# Designing a nanobody against a DALR anticodon binding domain-containing protein

The target is a DALR anticodon binding domain-containing protein from Bdelloidea.

Target sequence: MAVFKLQLICRKANSIVHLRSNLETNHDALFLLYTGARLISILNKYNEKYQNGSYPMRQMYDDKLGDMLMSKDEQDFLSWIDSFESRFLLITFNDTNKMQFNLDKIFQEFVLFCRRLSPYYSKVRILTENQNHLLSTMFARLELIERIVNLLRQTLSLIAVPLIERM

Starting nanobody, numbered sequentially along the chain: QVQLQESGGGLVQAGGSLRLSCAASGSSISDFESTWYRQAPGKQREWVATMNIFGEIYYASSVEGRFTLSRDNAKNTVYLQMNSLKPEDTAVYYCNLLSLFDEYWGQGTQVTVSS

In silico complex, binder last:
Amino acid sequence: MAVFKLQLICRKANSIVHLRSNLETNHDALFLLYTGARLISILNKYNEKYQNGSYPMRQMYDDKLGDMLMSKDEQDFLSWIDSFESRFLLITFNDTNKMQFNLDKIFQEFVLFCRRLSPYYSKVRILTENQNHLLSTMFARLELIERIVNLLRQTLSLIAVPLIERM
Amino acid sequence: QVQLQESGGGLVQAGGSLRLSCAASGSSISDFESTWYRQAPGKQREWVATMNIFGEIYYASSVEGRFTLSRDNAKNTVYLQMNSLKPEDTAVYYCNLLSLFDEYWGQGTQVTVSS
């Protein structure tokens, strides 16, 4: 669905050549959508286990999230998110021509971020066993990926492309 | 239902090589991220290598340069080529396939590296 919607937008607004020039390939679009779906699947699996009593209700850390995530990868992800949100807000105040140019840059940067994220969730099993000493880190990691999902959803909404929410 | 069959483990002397195989049935491996994990006695499971659905491959630093992950879609099989084996590579190795919908584990294959 999402890939098909991207193709329709390109056919109505501009040529296939323009899309290829600005977004590199359809592969990158599929990679973003797959990454979003993967992260949502992790969030949904937590919620299923919470609803069936296998996990407790998660704690949110909000402004203390960075204190709970100690790895260099996780600190780099938080730093990237904060920087990207600032650039995203600035871009939405610019004129239409800058917005179109900045959209290609935004998606390219997001693709690069997701390439770094891909080995992270393979290396780090985000959902842990229900043991007290593991839960605080699990909740922090769930909050991290939720922020990434929300940012990706906001970014894709600029071109009217929804994430795959159902698993 | 997807089922995974690991093979290729065994006893080998340090410096030797083994190739692990993970043959899948019930679905195409191209729809999954393929991961090898290992677990030595008394230790936590350790990530070894992953190939994502786009063919990008990542290795744990402890095995990079010595292990090679690959797949053969025609045989529906994932491979882990292990060269320059060390006694610390001794573990049960588990194949894992992960999709958006499901996760599947093999039964494990023992690798023992003698000094």

Every structure and binding effect described here is computed, and none has been measured.

## Candidate 1

Does the starting design bind better or worse with F to V at position 54, N to Y at 96, F to W at 101 and E to W at 103? Far worse, by prediction, and no reliable binding pose emerges.

In the starting design, F54 of CDR2 rests against the target's H27, L30, F31 and Y34. In CDR3, N96 grazes target R125, F101 lies against target M167, and E103 forms a salt bridge with R125. Shrinking a hydrophobic contact, removing a charge and adding bulk could each matter, and their effects cannot be separated here.

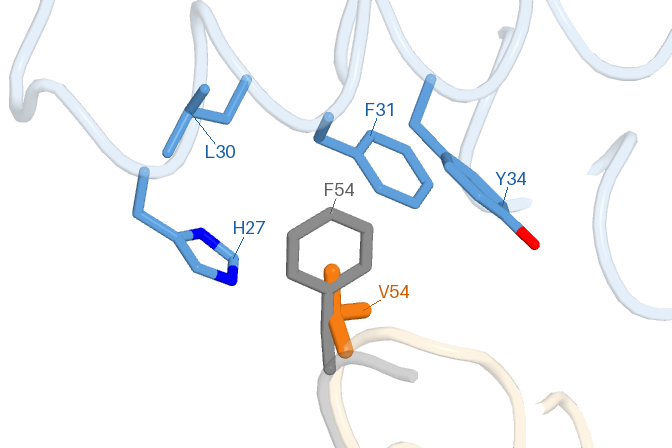
F to V at position 54, laid onto the earlier pose near target H27, L30, F31 and Y34, with the old side chain gray, the new one orange and target residues blue. In every panel, a dashed line is a polar contact in that particular model; the text goes by what most predictions agree on, which may be fewer bonds.

## Candidate 2

Is Y to D at position 58 a downgrade from the parent, the best design so far? Yes, a large predicted downgrade.

The parent's Y58, in CDR2, sits against target P119, whereas the aspartate version finds no dependable pose. Aromatic rings pair well with proline, and a short, charged side chain probably cannot replace that surface.

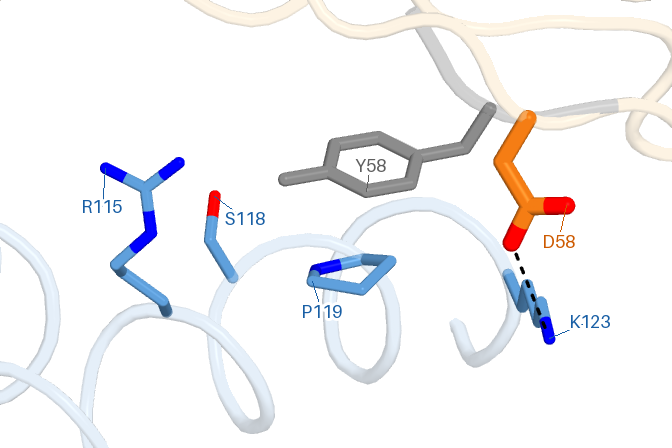
Y to D at position 58, with target R115, S118, P119 and K123.

## Candidate 3

Does the binder lose affinity with T to V at position 50, E to K at 56, L to V at 98 and E to Y at 103? Yes, the predicted loss is large, and the complex cannot be modelled with confidence.

The parent's T50 (CDR2) contacts target S122, and its L98 (CDR3) contacts target R38. Its E56 (CDR2) and E103 form salt bridges with target R115 and R125, respectively. Losing both acids may be costly, but no single substitution can be blamed.

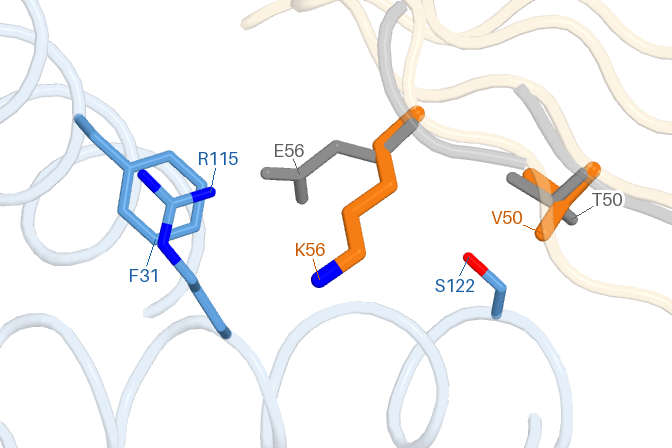
E to K at position 56 and T to V at 50, laid onto the earlier pose near target F31, R115 and S122.

## Candidate 4

Is F to G at position 54 an improvement? No, it is predicted to be a long step backward.

Glycine leaves no side chain to cover the target's H27, L30, F31 and Y34, and no convincing pose remains. This largely hydrophobic patch appears to need a substantial nonpolar partner.

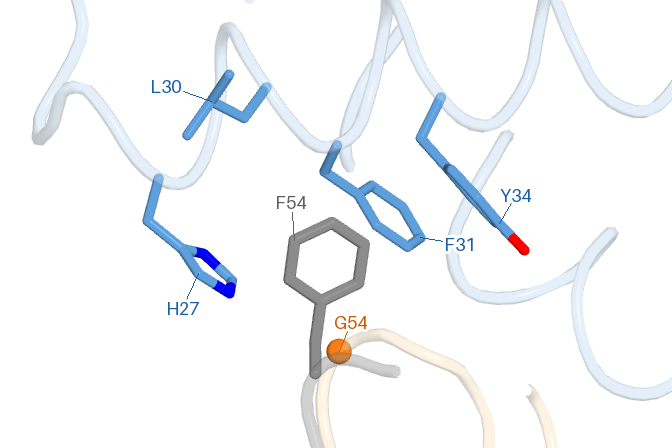
F to G at position 54, laid onto the earlier pose near target H27, L30, F31 and Y34.

## Candidate 5

Might the binder do more poorly with E to G at position 33, T to L at 50, I to M at 53 and F to Y at 54? Yes, much poorer binding is expected, with no trustworthy pose.

The parent's E33, in CDR1, only brushes target Y34, R38, Y121 and S122. In CDR2, T50 meets target S122, while I53 and F54 both lean on target Y34. One side chain vanishes and three are reshaped, so the cause is unresolved.

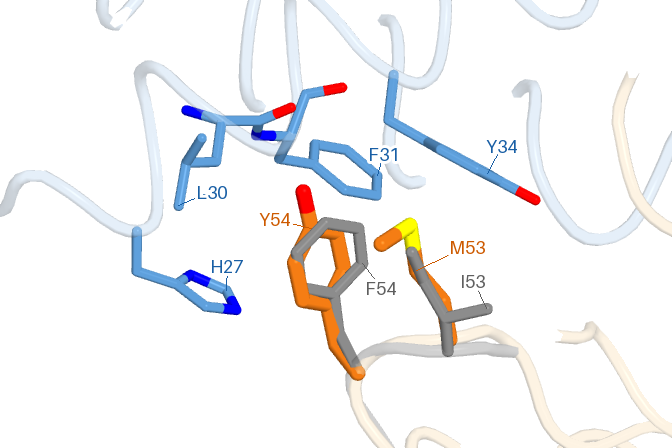
F to Y at position 54 and I to M at 53, laid onto the earlier pose near target H27, L30, F31 and Y34.

## Candidate 6

Imagine the parent with only E to G at position 33. How would its affinity compare? Predicted affinity is far lower.

The binder again has no settled pose, so this substitution alone could account for candidate 5. The faint contacts of E33 do not explain so large an effect. Perhaps an acid near target R38 matters, or glycine loosens CDR1.

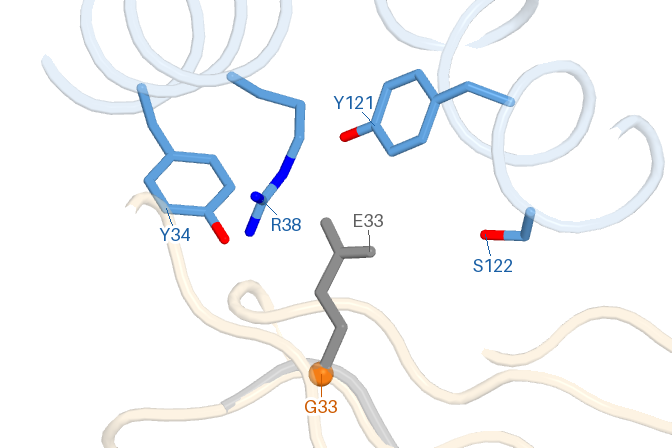
E to G at position 33, laid onto the earlier pose near target Y34, R38, Y121 and S122.

## Candidate 7

Does L to D at position 98 tighten or loosen the binder's hold on the target? Binding is predicted to improve, and this candidate becomes the parent.

The binder's L98 merely lies against target R38, whereas D98 forms a salt bridge with it. Framework residue W47 also gains contact with target P119. With target R38, K45 and R125 nearby, a negative charge plausibly suits this spot better than a hydrocarbon.

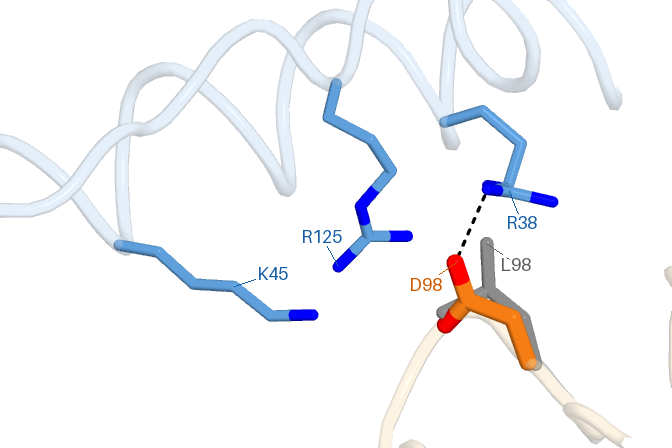
L to D at position 98, with target R38, K45 and R125.

## Candidate 8

Should D to L at position 31 count as a downgrade? No, it is predicted to be a lateral move, so the parent stays.

Neither side chain at this CDR1 position makes lasting contact with the target, which probably explains why such different chemistry is tolerated.

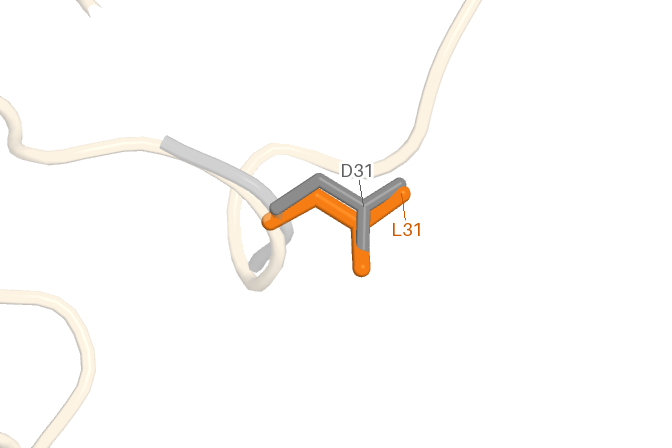
D to L at position 31, with no target residue close enough to be drawn.

## Candidate 9

Does I to P at position 53 cost affinity? No, predicted affinity is preserved, and the parent is kept.

Both isoleucine and proline rest on target Y34. A compact nonpolar surface seems sufficient, and CDR2 apparently accepts proline's restricted backbone.

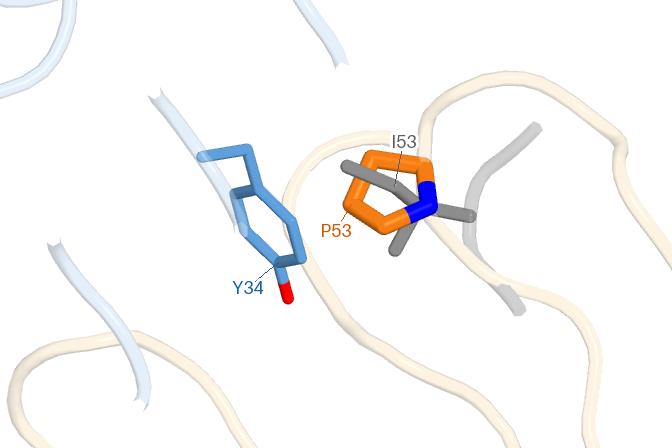
I to P at position 53, with target Y34.

## Candidate 10

Does L to V at position 100 improve on the parent? No, the two are on par in the prediction, and leucine stays.

In CDR3, L100 contacts target Y34, A37 and R38. Valine keeps the last two and trades Y34 for target M167. Both hydrogen-bond through their backbone to target S41, so either aliphatic residue seems to fit.

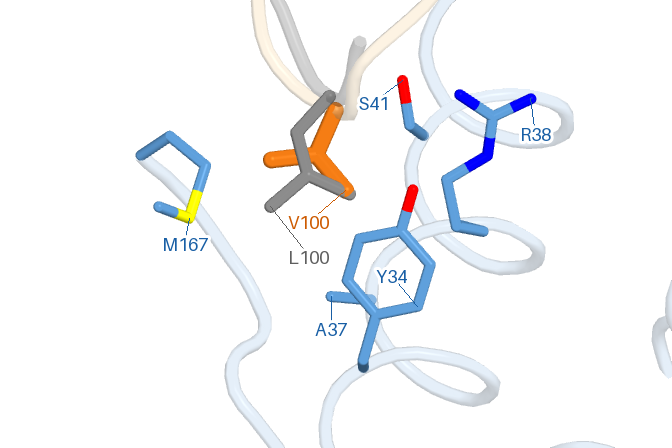
L to V at position 100, with target Y34, A37, R38, S41 and M167.

## Candidate 11

Might E to Q at position 56 weaken binding? No, similar binding is expected, and the parent is unchanged.

The salt bridge from binder E56 to target R115 disappears, and glutamine only skims target F31 and R115. That bridge seems to contribute little, as can happen when water competes for charged groups.

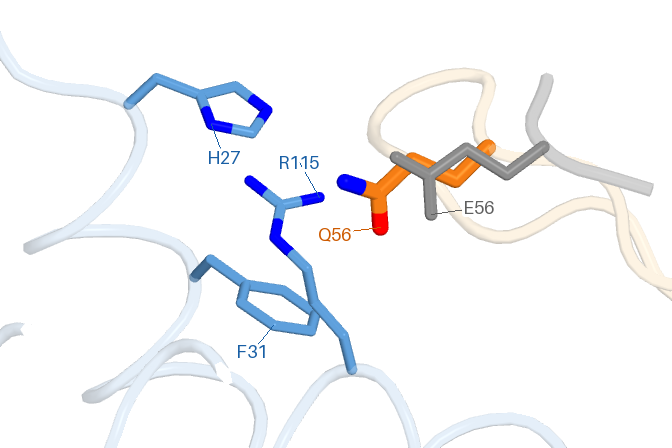
E to Q at position 56, with target H27, F31 and R115.

## Candidate 12

Suppose the only difference is E to H at position 103. How does affinity compare? It is computed to be much lower.

The salt bridge with target R125 gives way to a glancing contact with target K45. Binder E33 also loses its hydrogen bond to target Y121, and framework Y37 loses both its contact with R125 and its hydrogen bond to the target's S122 backbone. Unlike the bridge at position 56, this one seems to hold neighboring contacts in place.

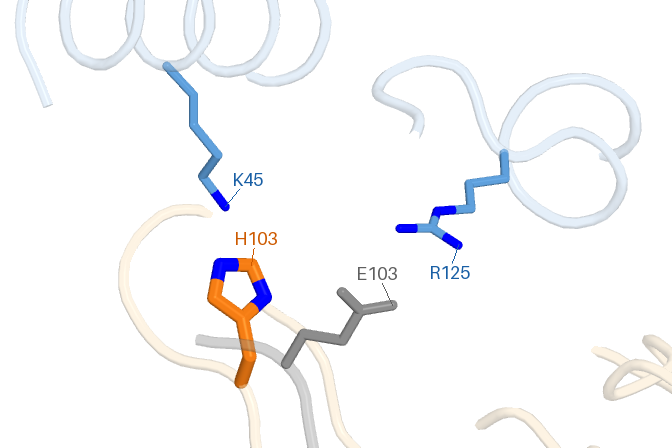
E to H at position 103, with target K45 and R125.

## Candidate 13

Does binding rise or fall with L to F at position 100? Predicted binding drops sharply.

Phenylalanine keeps leucine's contacts with target Y34, A37, R38 and S41, and even adds a backbone hydrogen bond to target K45. Elsewhere, however, binder E33 loses its bond to target Y121, and binder W47 leaves target P119. Since leucine and valine both fit, the larger ring may nudge the whole binder out of position.

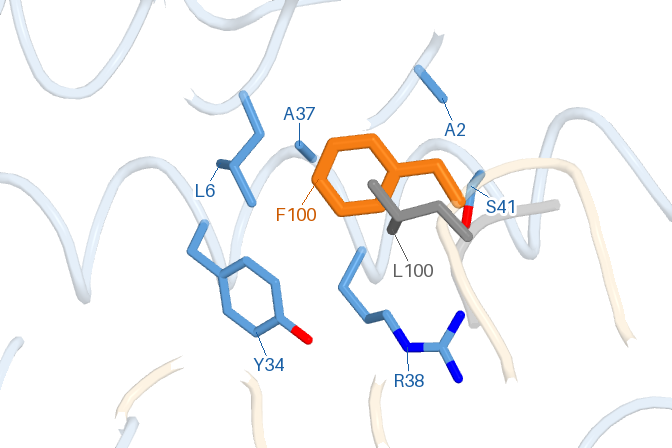
L to F at position 100, with target Y34, A37, R38 and S41.

## Candidate 14

Is it a downgrade to combine F to Y at position 32, E to D at 33, I to P at 53 and S to G at 99? No, it is a predicted upgrade, and all four pass into the new parent.

Position 32, in CDR1, stays off the target, and P53 contacts target Y34 as isoleucine did. In the parent, E33 has a salt bridge to target R38, a hydrogen bond to Y121 and packing against Y34. D33 keeps the bridge and hydrogen-bonds to Y34 instead. In CDR3, S99 hardly reaches target R38 and K45, while G99 hydrogen-bonds to both through its backbone, perhaps because glycine lets the loop approach closely.

Further away, binder Y58 gains a hydrogen bond to target S118, and binder E56 meets target F31. Binder W47 leaves target P119 and takes over the bond to the target's S122 backbone from binder Y37, which also leaves target R125. The gain belongs to the set as a whole.

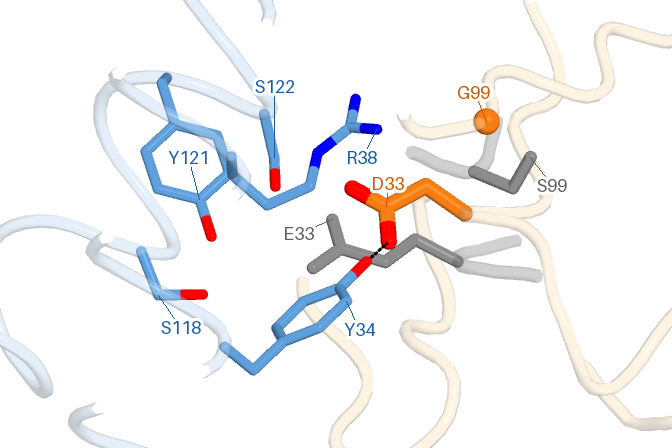
E to D at position 33 and S to G at 99, with target Y34, R38, S118, Y121 and S122.

## Candidate 15

Is affinity lost with N to L at position 52, D to I at 98, L to F at 100 and F to V at 101? Yes, a great deal, by prediction.

In CDR2, L52 settles against target F31, which asparagine only grazed. But I98 gives up the salt bridges to target R38 and K45 and a backbone hydrogen bond to R38. F100 adds contact with target Y34 and M167 but loses the bond to S41, while V101 keeps target M167 and drops R166. The binder's E56 and Y58 also lose their contact with target F31 and bond to S118, respectively. Earlier candidates make positions 98 and 100 plausible causes, though neither is isolated here.

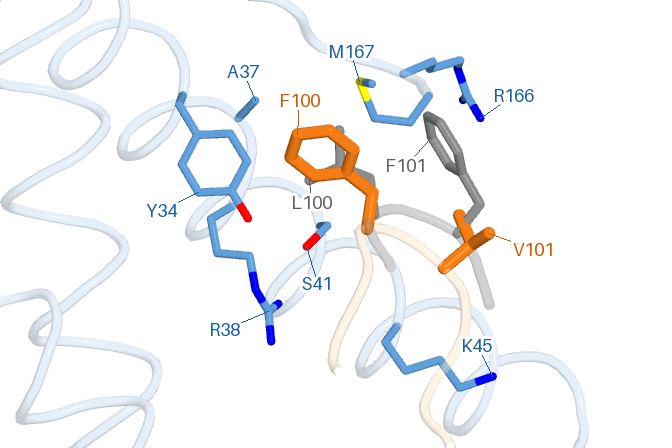
L to F at position 100 and F to V at 101, with target Y34, A37, R38, S41, K45, R166 and M167.

## Candidate 16

Is Y to F at position 58 an improvement? No, the prediction is a step backward.

The ring still lies on target S118 and P119, but the hydrogen bond to S118 goes with the hydroxyl. Binder D98 and G99 lose their links to target K45, and the bond to the target's S122 backbone shifts from binder W47 to Y37. Added packing, of binder D33 on target Y34 and W47 on target P119, apparently does not compensate. Together with candidate 2, this suggests that both ring and hydroxyl matter.

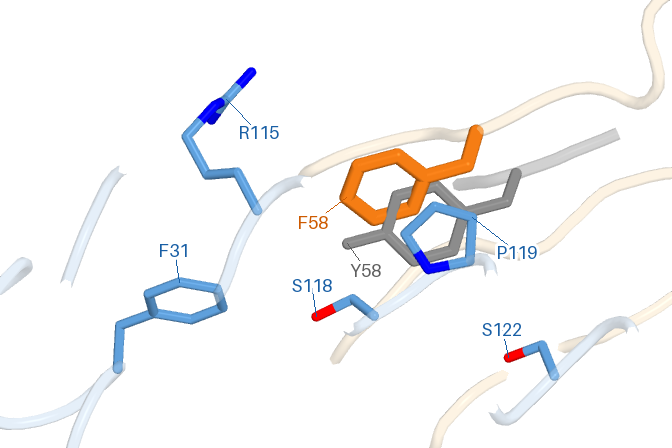
Y to F at position 58, with target F31, R115, S118, P119 and S122.

## Candidate 17

Might F to L at position 54 give poorer binding? No, it is expected to bind better, and it becomes the parent.

Leucine covers target L30, F31 and Y34, as the parent's phenylalanine does. Binder D102, in CDR3, gains a backbone hydrogen bond to target K45, while binder E56 loses its bridge to target R115. The local contacts do not explain the gain, but leucine may allow slightly different seating while keeping the hydrophobic cover that glycine lacks.

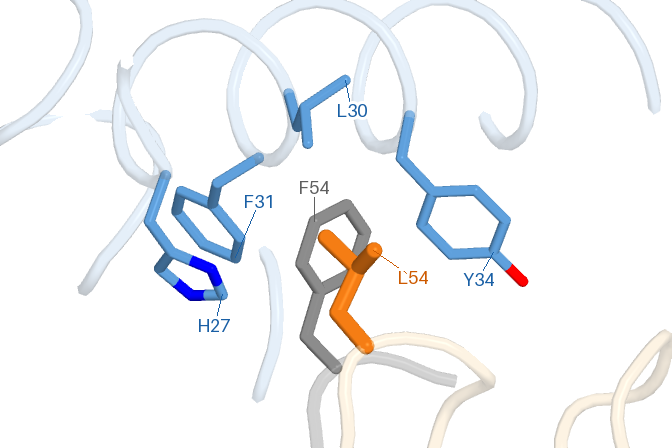
F to L at position 54, with target H27, L30, F31 and Y34.

## The best design

Candidate 17 is the best overall, with a confidently modelled interface and far better predicted binding than the start. It carries Y32, D33, P53, L54, D98 and G99.

Final sequence: QVQLQESGGGLVQAGGSLRLSCAASGSSISDYDSTWYRQAPGKQREWVATMNPLGEIYYASSVEGRFTLSRDNAKNTVYLQMNSLKPEDTAVYYCNLDGLFDEYWGQGTQVTVSS

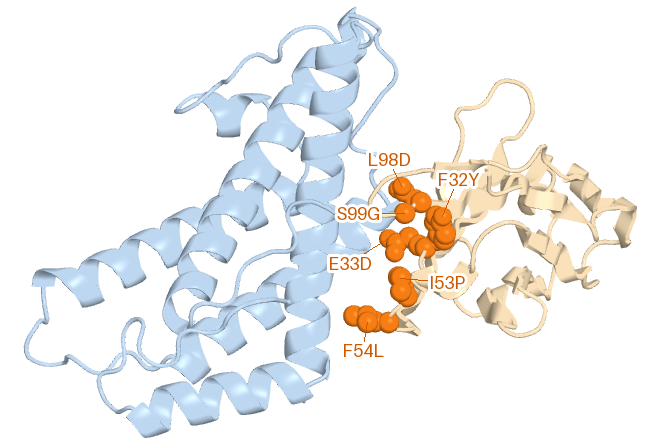
The final complex, with the target pale blue, the binder pale orange and the side chains that differ from the start as orange spheres.

## What this target wants

The predictions favor acids facing the target's basic residues: binder D98 against R38 and K45, D33 against R38, and E103 against R125. The bridge from binder E56 to target R115 appears dispensable. Backbone hydrogen bonds from binder positions 98, 99, 100 and 102 add links to target R38, S41 and K45.

They also favor nonpolar side chains of moderate size: leucine at binder position 54 over target L30, F31 and Y34, proline or isoleucine at 53, and leucine or valine at 100. Position 58 does best with tyrosine, which both covers target P119 and bonds to S118. Binder W47, against target S122 and K123, and F101, against target R166 and M167, round out the modelled interface, though neither is tested alone.

The substitutions to avoid, on these predictions, are glycine at binder position 33 or 54, aspartate or phenylalanine at 58, phenylalanine at 100, and histidine at 103.